Designing a minibinder for a resolvase N-terminal domain

The target is the N-terminal domain of a resolvase from Anaerobium acetethylicum, and the binder is a helical protein of 94 residues.

Target sequence: MEEHVRICIYVRSNDRSSKLDTRLEELLEFAKQHSLKVTKCIVEIDEAGDISREGIKQLLRGLCDGEYEMILITSIDTITKCGKEIHSFLETVERYGKSLYSVGDGKKLTINSYSIS

Starting design: MPSEEDYEKALEEAIEAAKEIFKELGEENIEKLKELLKKKKFKKLLKKGLSSSEEFDKAYRKVYKKYAKNSKNEDEIYVIFILVRIALKELKKQ

The two are predicted to dock like this:
Amino acid sequence: MEEHVRICIYVRSNDRSSKLDTRLEELLEFAKQHSLKVTKCIVEIDEAGDISREGIKQLLRGLCDGEYEMILITSIDTITKCGKEIHSFLETVERYGKSLYSVGDGKKLTINSYSIS
Amino acid sequence: MPSEEDYEKALEEAIEAAKEIFKELGEENIEKLKELLKKKKFKKLLKKGLSSSEEFDKAYRKVYKKYAKNSKNEDEIYVIFILVRIALKELKKQ
């Protein structure tokens, strides 16, 4: 039996617009092109960048429960723009033994790969 | 030009992907969404969307207003439309 990396796609937008369509399409195409198994897709319509929002709670709960092994996003700004929150989020992902991949950056995001000045 | 058979194949591909994503929705609800998307008016609109993201958006908005508003199926319907668009784009490349 062939095993594929199980992922959750996370997108956020202020409203349902063509920008959200484009982001989601890009992530779904990326997953297909790289043989990633999408087991959850979280679409969050929310203006707040606050890391405590419901979509982030769902994202982390599924990650902790082993529903998927990696989170796929366009960029970390989708999660938050606050540097301290970015570090807290990355620490949580690493504490769960999981990973976070940014298509925009073309790499996995880790505490060591993400500088805060 | 996508045929009716090509459209049906693209829809099935998109539904299969959606089943993996929305396991909690259940097989019965997935089949309801599949039947909804096969309705003649939606098929016509989605086929027009092959050349226009605006036509795709029109089809989504009609389904959203009728079936997804105030339900937990909104994201499923939205993602399925995006998956169908992706599959149809692949057919156009053939």
């Amino acid at each position: 039996m062939e095993e594929h990396v199980r992922i959750c796609i996370y997108v956020r937008s202020n409203d349902r617009s063509s920008k959200l369509d484009t982001r989601l399409e890009e992530l779904l195409e990326f997953a297909k092109q790289h043989s990633l198994k999408v087991t959850k897709c979280i679409v969050e319509i929310d203006e707040a960048g606050d890391i405590s929002r419901e979509g982030i709670k769902q994202l982390l709960r599924g990650l902790c429960d082993g529903e998927y092994e990696m989170i796929l996003i366009t960029s970390i700004d989708t999660i938050t723009k606050c540097g301290k929150e970015i570090h807290s989020f990355l620490e949580t992902v690493e504490r769960y033994g999981k990973s976070l991949y940014s298509v925009g950056d073309g790499k996995k995001l880790t505490i060591n790969s993400y500088s805060i000045s | 030009m996508p045929s009716e058979e090509d459209y049906e194949k693209a829809l099935e591909e998109a539904i299969e992907a959606a089943k993996e994503i929305f396991k909690e929705l259940g097989e019965e609800n997935i089949e309801k969404l599949k039947e909804l998307l096969k309705k003649k008016k939606f098929k016509k609109l989605l086929k027009k969307g092959l050349s226009s993201s605006e036509e795709f958006d029109k089809a989504y908005r009609k389904v959203y207003k009728k079936y997804a508003k105030n339900s937990k199926n909104e994201d499923e319907i939205y993602v399925i439309f995006i998956l169908v668009r992706i599959a149809l784009k692949e057919l156009k490349k053939q």

The binder lays its fifth helix against a target helix, where its Tyr78, Ile82, Leu83 and Ile86 meet a surface running from the target's Leu20 to Glu29. From the first helix, the binder's Ile21 rests on the target's Val38, Lys40 and Cys41. Salt bridges flank these contacts, linking the binder to the target's Arg16, Glu25 and Lys37.

Every structure and binding outcome here is computationally predicted, not measured. Each step makes substitutions in the parent, meaning the best design so far, and is judged against it.

Step 1. Arginine goes in place of the binder's Asp57, a fourth-helix residue lying near the like-charged Asp21 of the target. Predicted binding goes down sharply. The variant cannot be placed on the target with confidence, so the contacts do not explain why relieving an apparent repulsion fares badly.

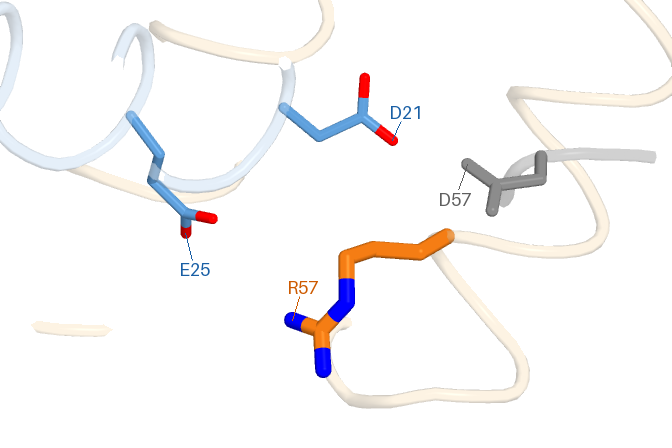
Arginine in place of Asp57, overlaid on the parent's pose near the target's Asp21 and Glu25, with the old side chain gray, the new one orange and target residues blue. The close-ups each come from a single predicted structure, whose polar contacts are dashed; the text counts only contacts that most of the models share.

Step 2. Valine replaces Leu83, which rests against the target's Leu28 from the binder's fifth helix. Binding is expected to decrease relative to the parent. Valine only grazes Leu28, which suggests that it is too short to maintain this hydrophobic contact.

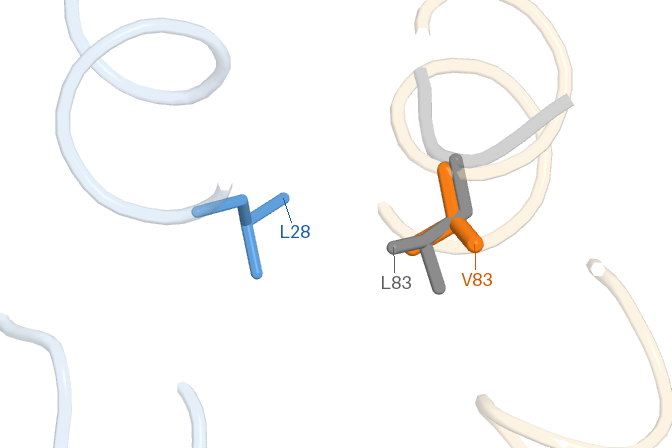
Valine in place of Leu83, with the target's Leu28.

Step 3. The binder takes threonine in place of Ile21, its first-helix contact with the target's Val38, Lys40 and Cys41. It is predicted to stick far worse than the parent. No reliable binding arrangement emerges. Threonine keeps the branched shape but is smaller and polar, so it probably covers this patch poorly.

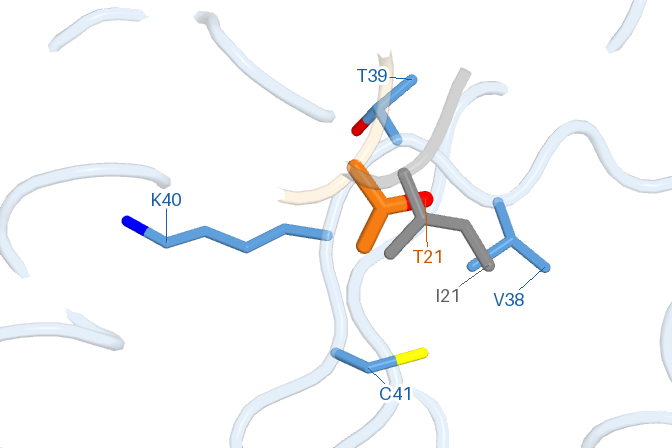
Threonine in place of Ile21, beside target residues Val38, Thr39, Lys40 and Cys41.

Step 4. Threonine goes in place of the binder's Val79, on the fifth helix, which lightly brushes the target's Leu24, Leu28, Cys41 and Val43. Predicted affinity is much lower than the parent's. The variant's position on the target is uncertain. As the two side chains are nearly the same size, the likely cost is a hydroxyl in nonpolar surroundings.

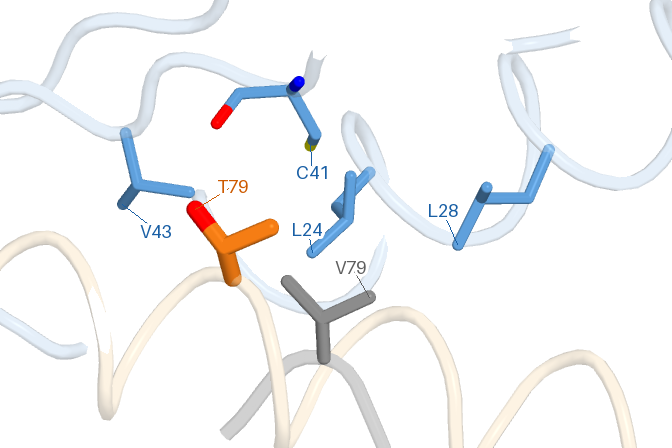
Threonine in place of Val79, overlaid on the parent's pose among the target's Leu24, Leu28, Cys41 and Val43.

Step 5. Isoleucine replaces the binder's Tyr78, which lies against the target's Leu20, Asp21, Leu24 and Val43 and hydrogen-bonds to Asp21, including its backbone. Computed binding falls steeply. No trustworthy complex is found, plausibly because isoleucine has neither the broad ring nor the hydrogen-bonding tip of tyrosine.

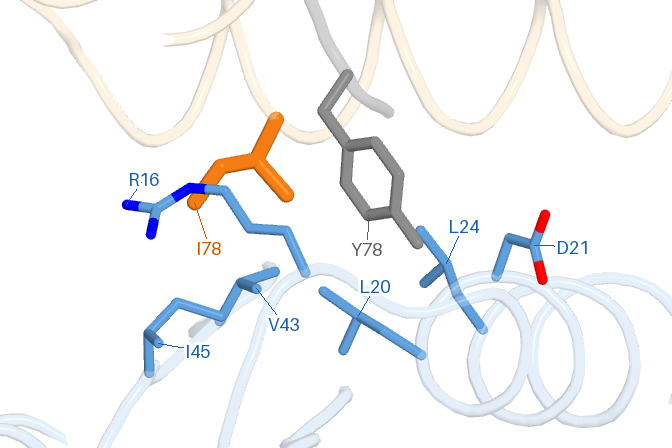
Isoleucine in place of Tyr78, with target residues including Leu20, Asp21, Leu24 and Val43.

Step 6. The binder's fifth helix receives valine in place of Leu83 and proline in place of Ile86. Both original residues contact the target's Leu28, and Ile86 also meets Glu25 and Glu29. Binding is expected to decrease greatly. The variant has no dependable placement. Valine alone costs less in step 2, so proline probably adds damage by distorting the helix.

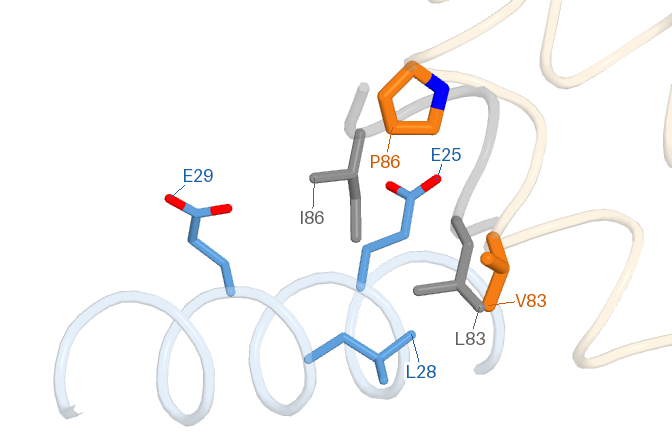
Proline in place of Ile86 and valine in place of Leu83, facing the target's Glu25, Leu28 and Glu29.

Step 7. Tyrosine goes in place of Lys89, which forms a salt bridge from late in the binder's fifth helix to the target's Glu25. This binder is predicted to hold on less well than the parent. Tyrosine makes only glancing contact with Glu25, and the lost positive charge is the likely reason.

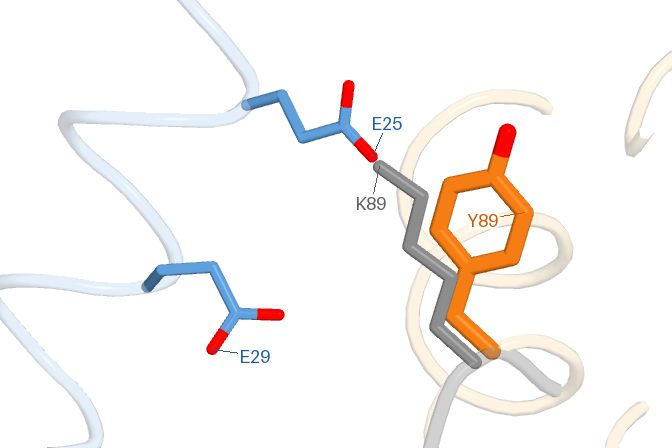
Tyrosine in place of Lys89, near the target's Glu25 and Glu29.

Step 8. The binder takes isoleucine in place of Leu33 and lysine in place of Arg85. Leu33, in the second helix, has no lasting target contact, while Arg85, in the fifth, just brushes the target's Glu25. Modelled affinity is higher, and this variant becomes the parent.

Ile33 stays clear of the target, but Lys85 lies along Glu25 and forms a salt bridge with it. The binder's Lys89 gains a bridge to the target's Glu29, and its Tyr64 takes over from Tyr60 against the target's Arg16. Better charge pairing is a plausible cause, although neither substitution is tested alone.

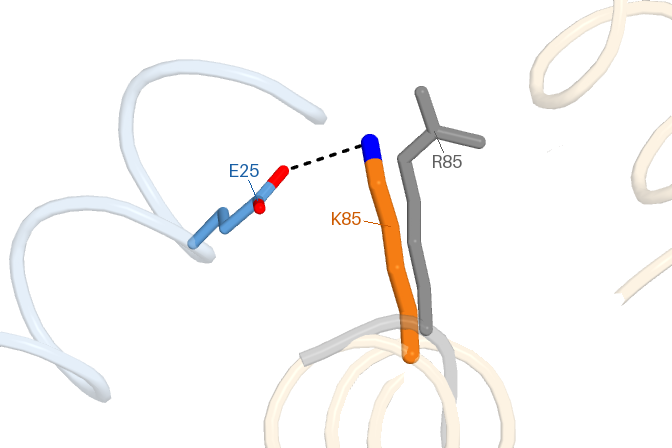
Lysine in place of Arg85, beside the target's Glu25.

Step 9. Tryptophan replaces the binder's Arg61, a fourth-helix residue that skims the target's Arg16 and Ser17. Arginine also returns in place of Lys85, which nestles against the target's Glu25 and pairs with its charge. Predicted binding goes down. Trp61 only skims Arg16, while Arg85 keeps the salt bridge without the close fit. Lysine may suit this spot better, but either substitution could be responsible.

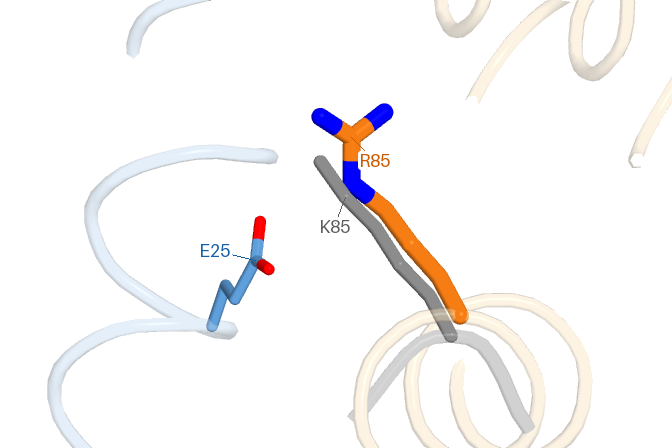
Arginine in place of Lys85, beside the target's Glu25.

Step 10. Tyrosine again goes in place of the binder's Lys89, which now bridges to both Glu25 and Glu29 of the target. Binding is expected to fall far below the parent's. The prediction settles on no reliable complex. The penalty exceeds that of step 7, perhaps because the lysine now does more electrostatic work.

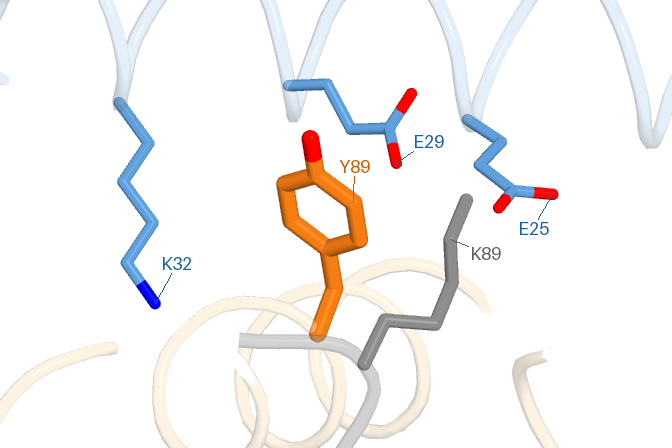
Tyrosine in place of Lys89, overlaid on the parent's pose near the target's Glu25, Glu29 and Lys32.

Step 11. Tyrosine replaces Glu90, a residue late in the binder's fifth helix that makes slight contact with the target's Lys32. The variant is predicted to stick much less well than the parent. Its placement is uncertain. Losing a negative charge near Lys32 or adding bulk could matter, but so slight a contact hardly explains the size of the drop.

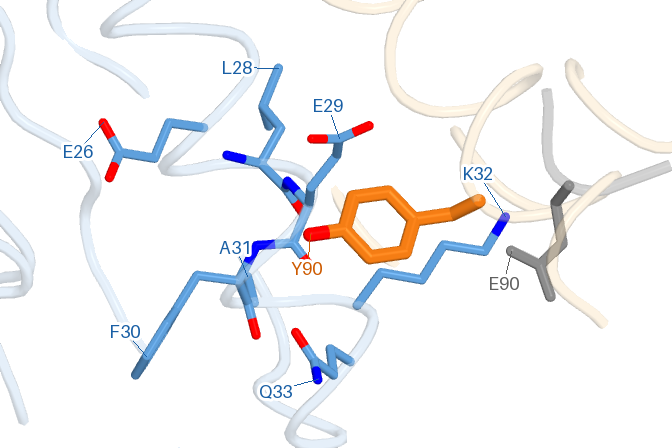
Tyrosine in place of Glu90, overlaid on the parent's pose beside the target's Glu29, Lys32 and their neighbors.

Step 12. Methionine goes in place of Ile82, in the middle of the binder's fifth helix, which in the current parent contacts the target's Leu24 and Glu25. Computed affinity is higher, and the substitution is carried forward. Met82 keeps those contacts and also reaches Asp21 and Leu28, which isoleucine touched in the starting design. Its longer, flexible side chain probably follows the target helix more easily.

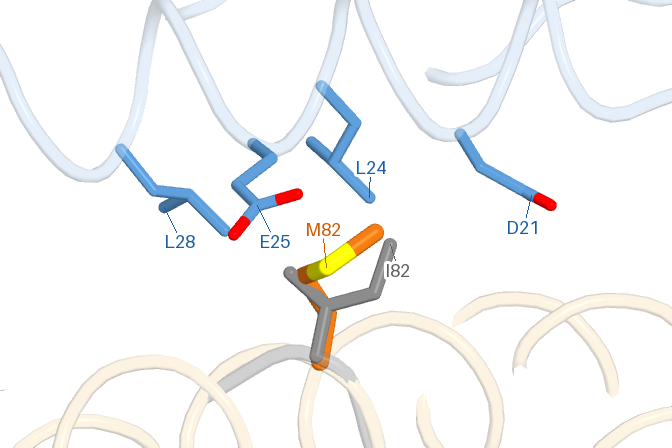
Methionine in place of Ile82, against the target's Asp21, Leu24, Glu25 and Leu28.

Step 13. Arginine is tried again in place of the binder's Asp57, still close to the target's negatively charged Asp21. Predicted binding stays about where it is, and the parent is kept. Arg57 forms a salt bridge with Asp21 and leans on the target's Ser17 and Ser18, yet brings no clear gain. The contrast with step 1 suggests that a substitution's effect depends on the rest of the design.

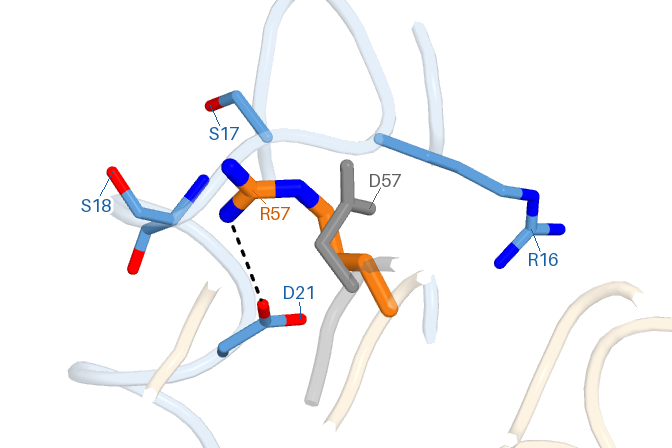
Arginine in place of Asp57, with the target's Arg16, Ser17, Ser18 and Asp21.

Step 14. Phenylalanine replaces the binder's Tyr78, removing only the hydroxyl from a residue that hydrogen-bonds to the target's Asp21 and contacts Leu20, Leu24 and Val43. Binding is expected to decrease sharply. The ring still meets Leu20, Asp21 and Leu24, but the hydrogen bonds and the Val43 contact vanish, and the binder's Met82 loses the target's Leu28. Together with step 5, this suggests that the hydroxyl helps seat the helix.

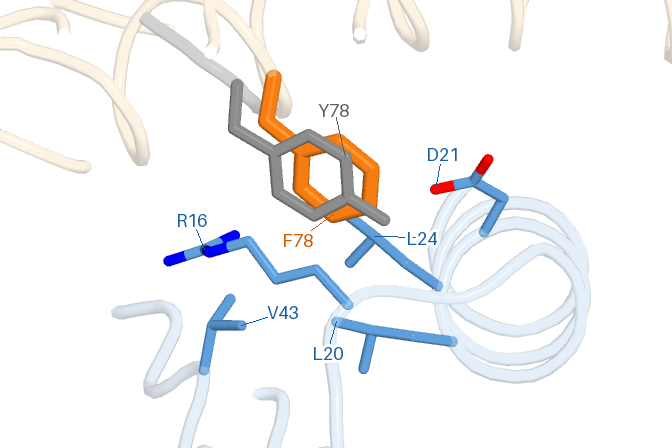
Phenylalanine in place of Tyr78, among the target's Arg16, Leu20, Asp21, Leu24 and Val43.

Step 15. The binder takes asparagine in place of Asp75 and aspartate in place of Glu90, at opposite ends of its fifth helix. Asp75 forms a salt bridge with the target's Arg16, and Glu90 grazes its Lys32. The variant is predicted to stick about as well as the parent, which is retained. Asn75 hydrogen-bonds to Arg16 and to the backbone of the target's Val43, against which it also rests, while Asp90 bridges to Lys32. These gains may offset the lost bridge.

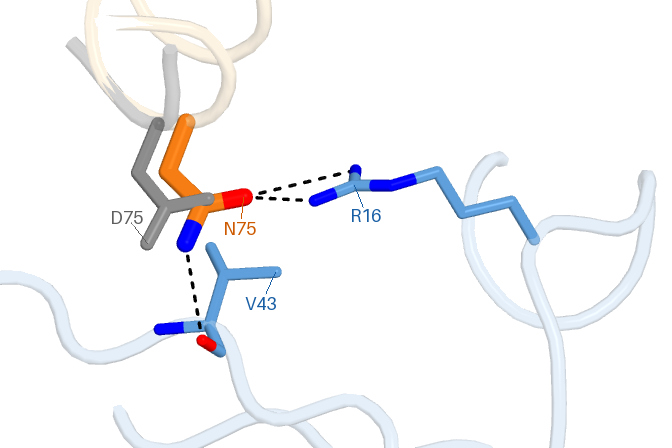
Asparagine in place of Asp75, with the target's Arg16 and Val43.

Step 16. Isoleucine goes in place of the binder's Val79, which now sits against the target's Cys41. Modelled affinity is similar, so valine stays. Ile79 touches Val43 as well as Cys41. Compared with threonine in step 4, this suggests that nonpolar character matters more here than exact size.

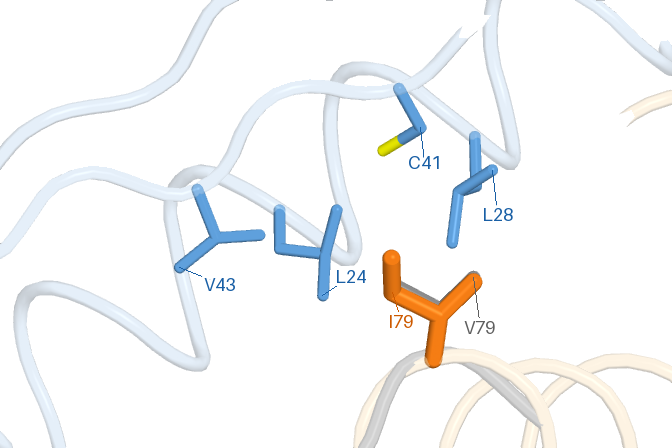
Isoleucine in place of Val79, among the target's Leu24, Leu28, Cys41 and Val43.

Step 17. Valine replaces the binder's Lys85, which lies along the target's Glu25 in a salt bridge. Predicted binding drops steeply. Val85 makes no persistent target contact, and the binder's Lys89 loses its bridge to the target's Glu29. A short, neutral side chain seems unable to engage this acidic patch.

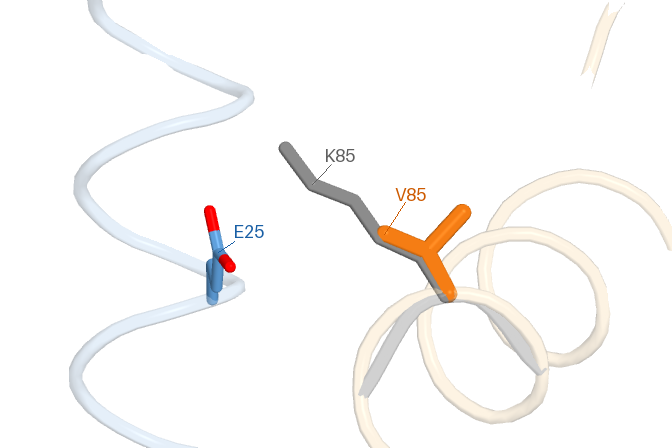
Valine in place of Lys85, near the target's Glu25.

Step 18. The binder receives glutamine in place of Glu74, a fifth-helix salt-bridge partner of the target's Arg16, and threonine in place of Val79, which contacts the target's Cys41. Binding is expected to decrease greatly. The variant cannot be positioned reliably. Threonine alone fares badly on an earlier parent, so this result says little about Glu74.

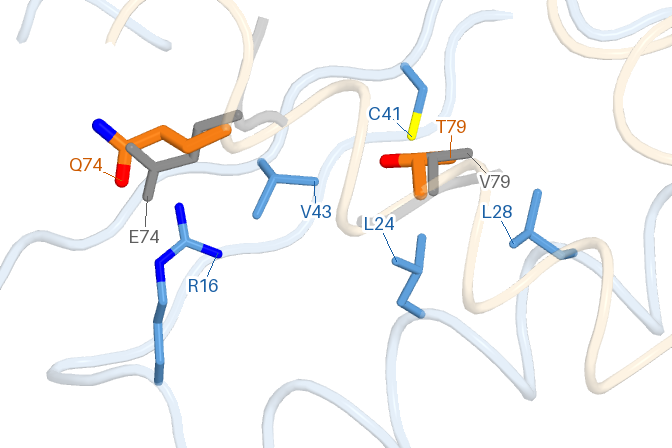
Threonine in place of Val79 and glutamine in place of Glu74, with the target's Arg16, Leu24, Leu28, Cys41 and Val43.

Step 19. Methionine replaces Glu13, which bridges from the binder's first helix to the target's Lys32, and glutamine replaces Phe22, a binder loop residue that brushes the target's Cys41. The variant is predicted to hold on far worse than the parent. Gln22 hydrogen-bonds to the Cys41 backbone, but Met13 has no stable target contact, and the binder's Met82 loses the target's Leu28. The missing charge, the missing ring or both could be responsible.

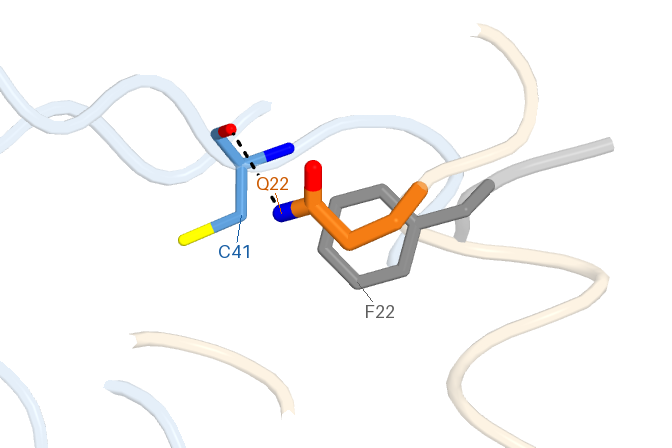
Glutamine in place of Phe22, beside the target's Cys41.

The best design is the one from step 12, with isoleucine in place of Leu33, lysine in place of Arg85 and methionine in place of Ile82. Its interface is modelled with confidence, and it is predicted to bind far better than the starting design.

Final design: MPSEEDYEKALEEAIEAAKEIFKELGEENIEKIKELLKKKKFKKLLKKGLSSSEEFDKAYRKVYKKYAKNSKNEDEIYVIFMLVKIALKELKKQ

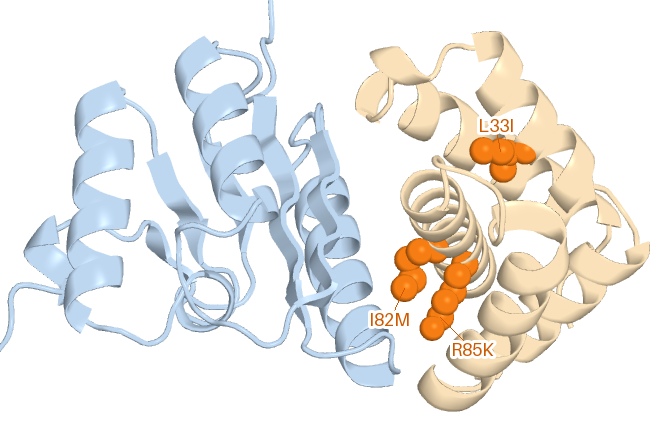
The whole final complex, with the target pale blue, the binder pale orange and the side chains that differ from the start as orange spheres.

Against this target, the predictions favor a helix with a nonpolar center and complementary charges around it. Binder position 78 is best served by tyrosine, whose ring covers the target's Leu20 and Leu24 while its hydroxyl engages Asp21. The binder's center also favors valine or isoleucine at 79, methionine at 82 and leucine at 83. Its Ile86 continues that surface over the target's Leu28, and its Ile21 covers the neighboring patch around the target's Cys41.

At the edges, the predictions favor lysines at binder positions 85 and 89, facing the target's Glu25 and Glu29. Acidic binder residues face the target's Arg16, Lys32 and Lys37, although their individual importance is less certain and the charge at 75 may be replaceable by hydrogen bonds. The changes to avoid in the binder are threonine at 21 or 79, a shorter side chain at 83, loss of the Tyr78 hydroxyl, neutral residues at 85 or 89, tyrosine at 90 and, probably, proline within the binding helix.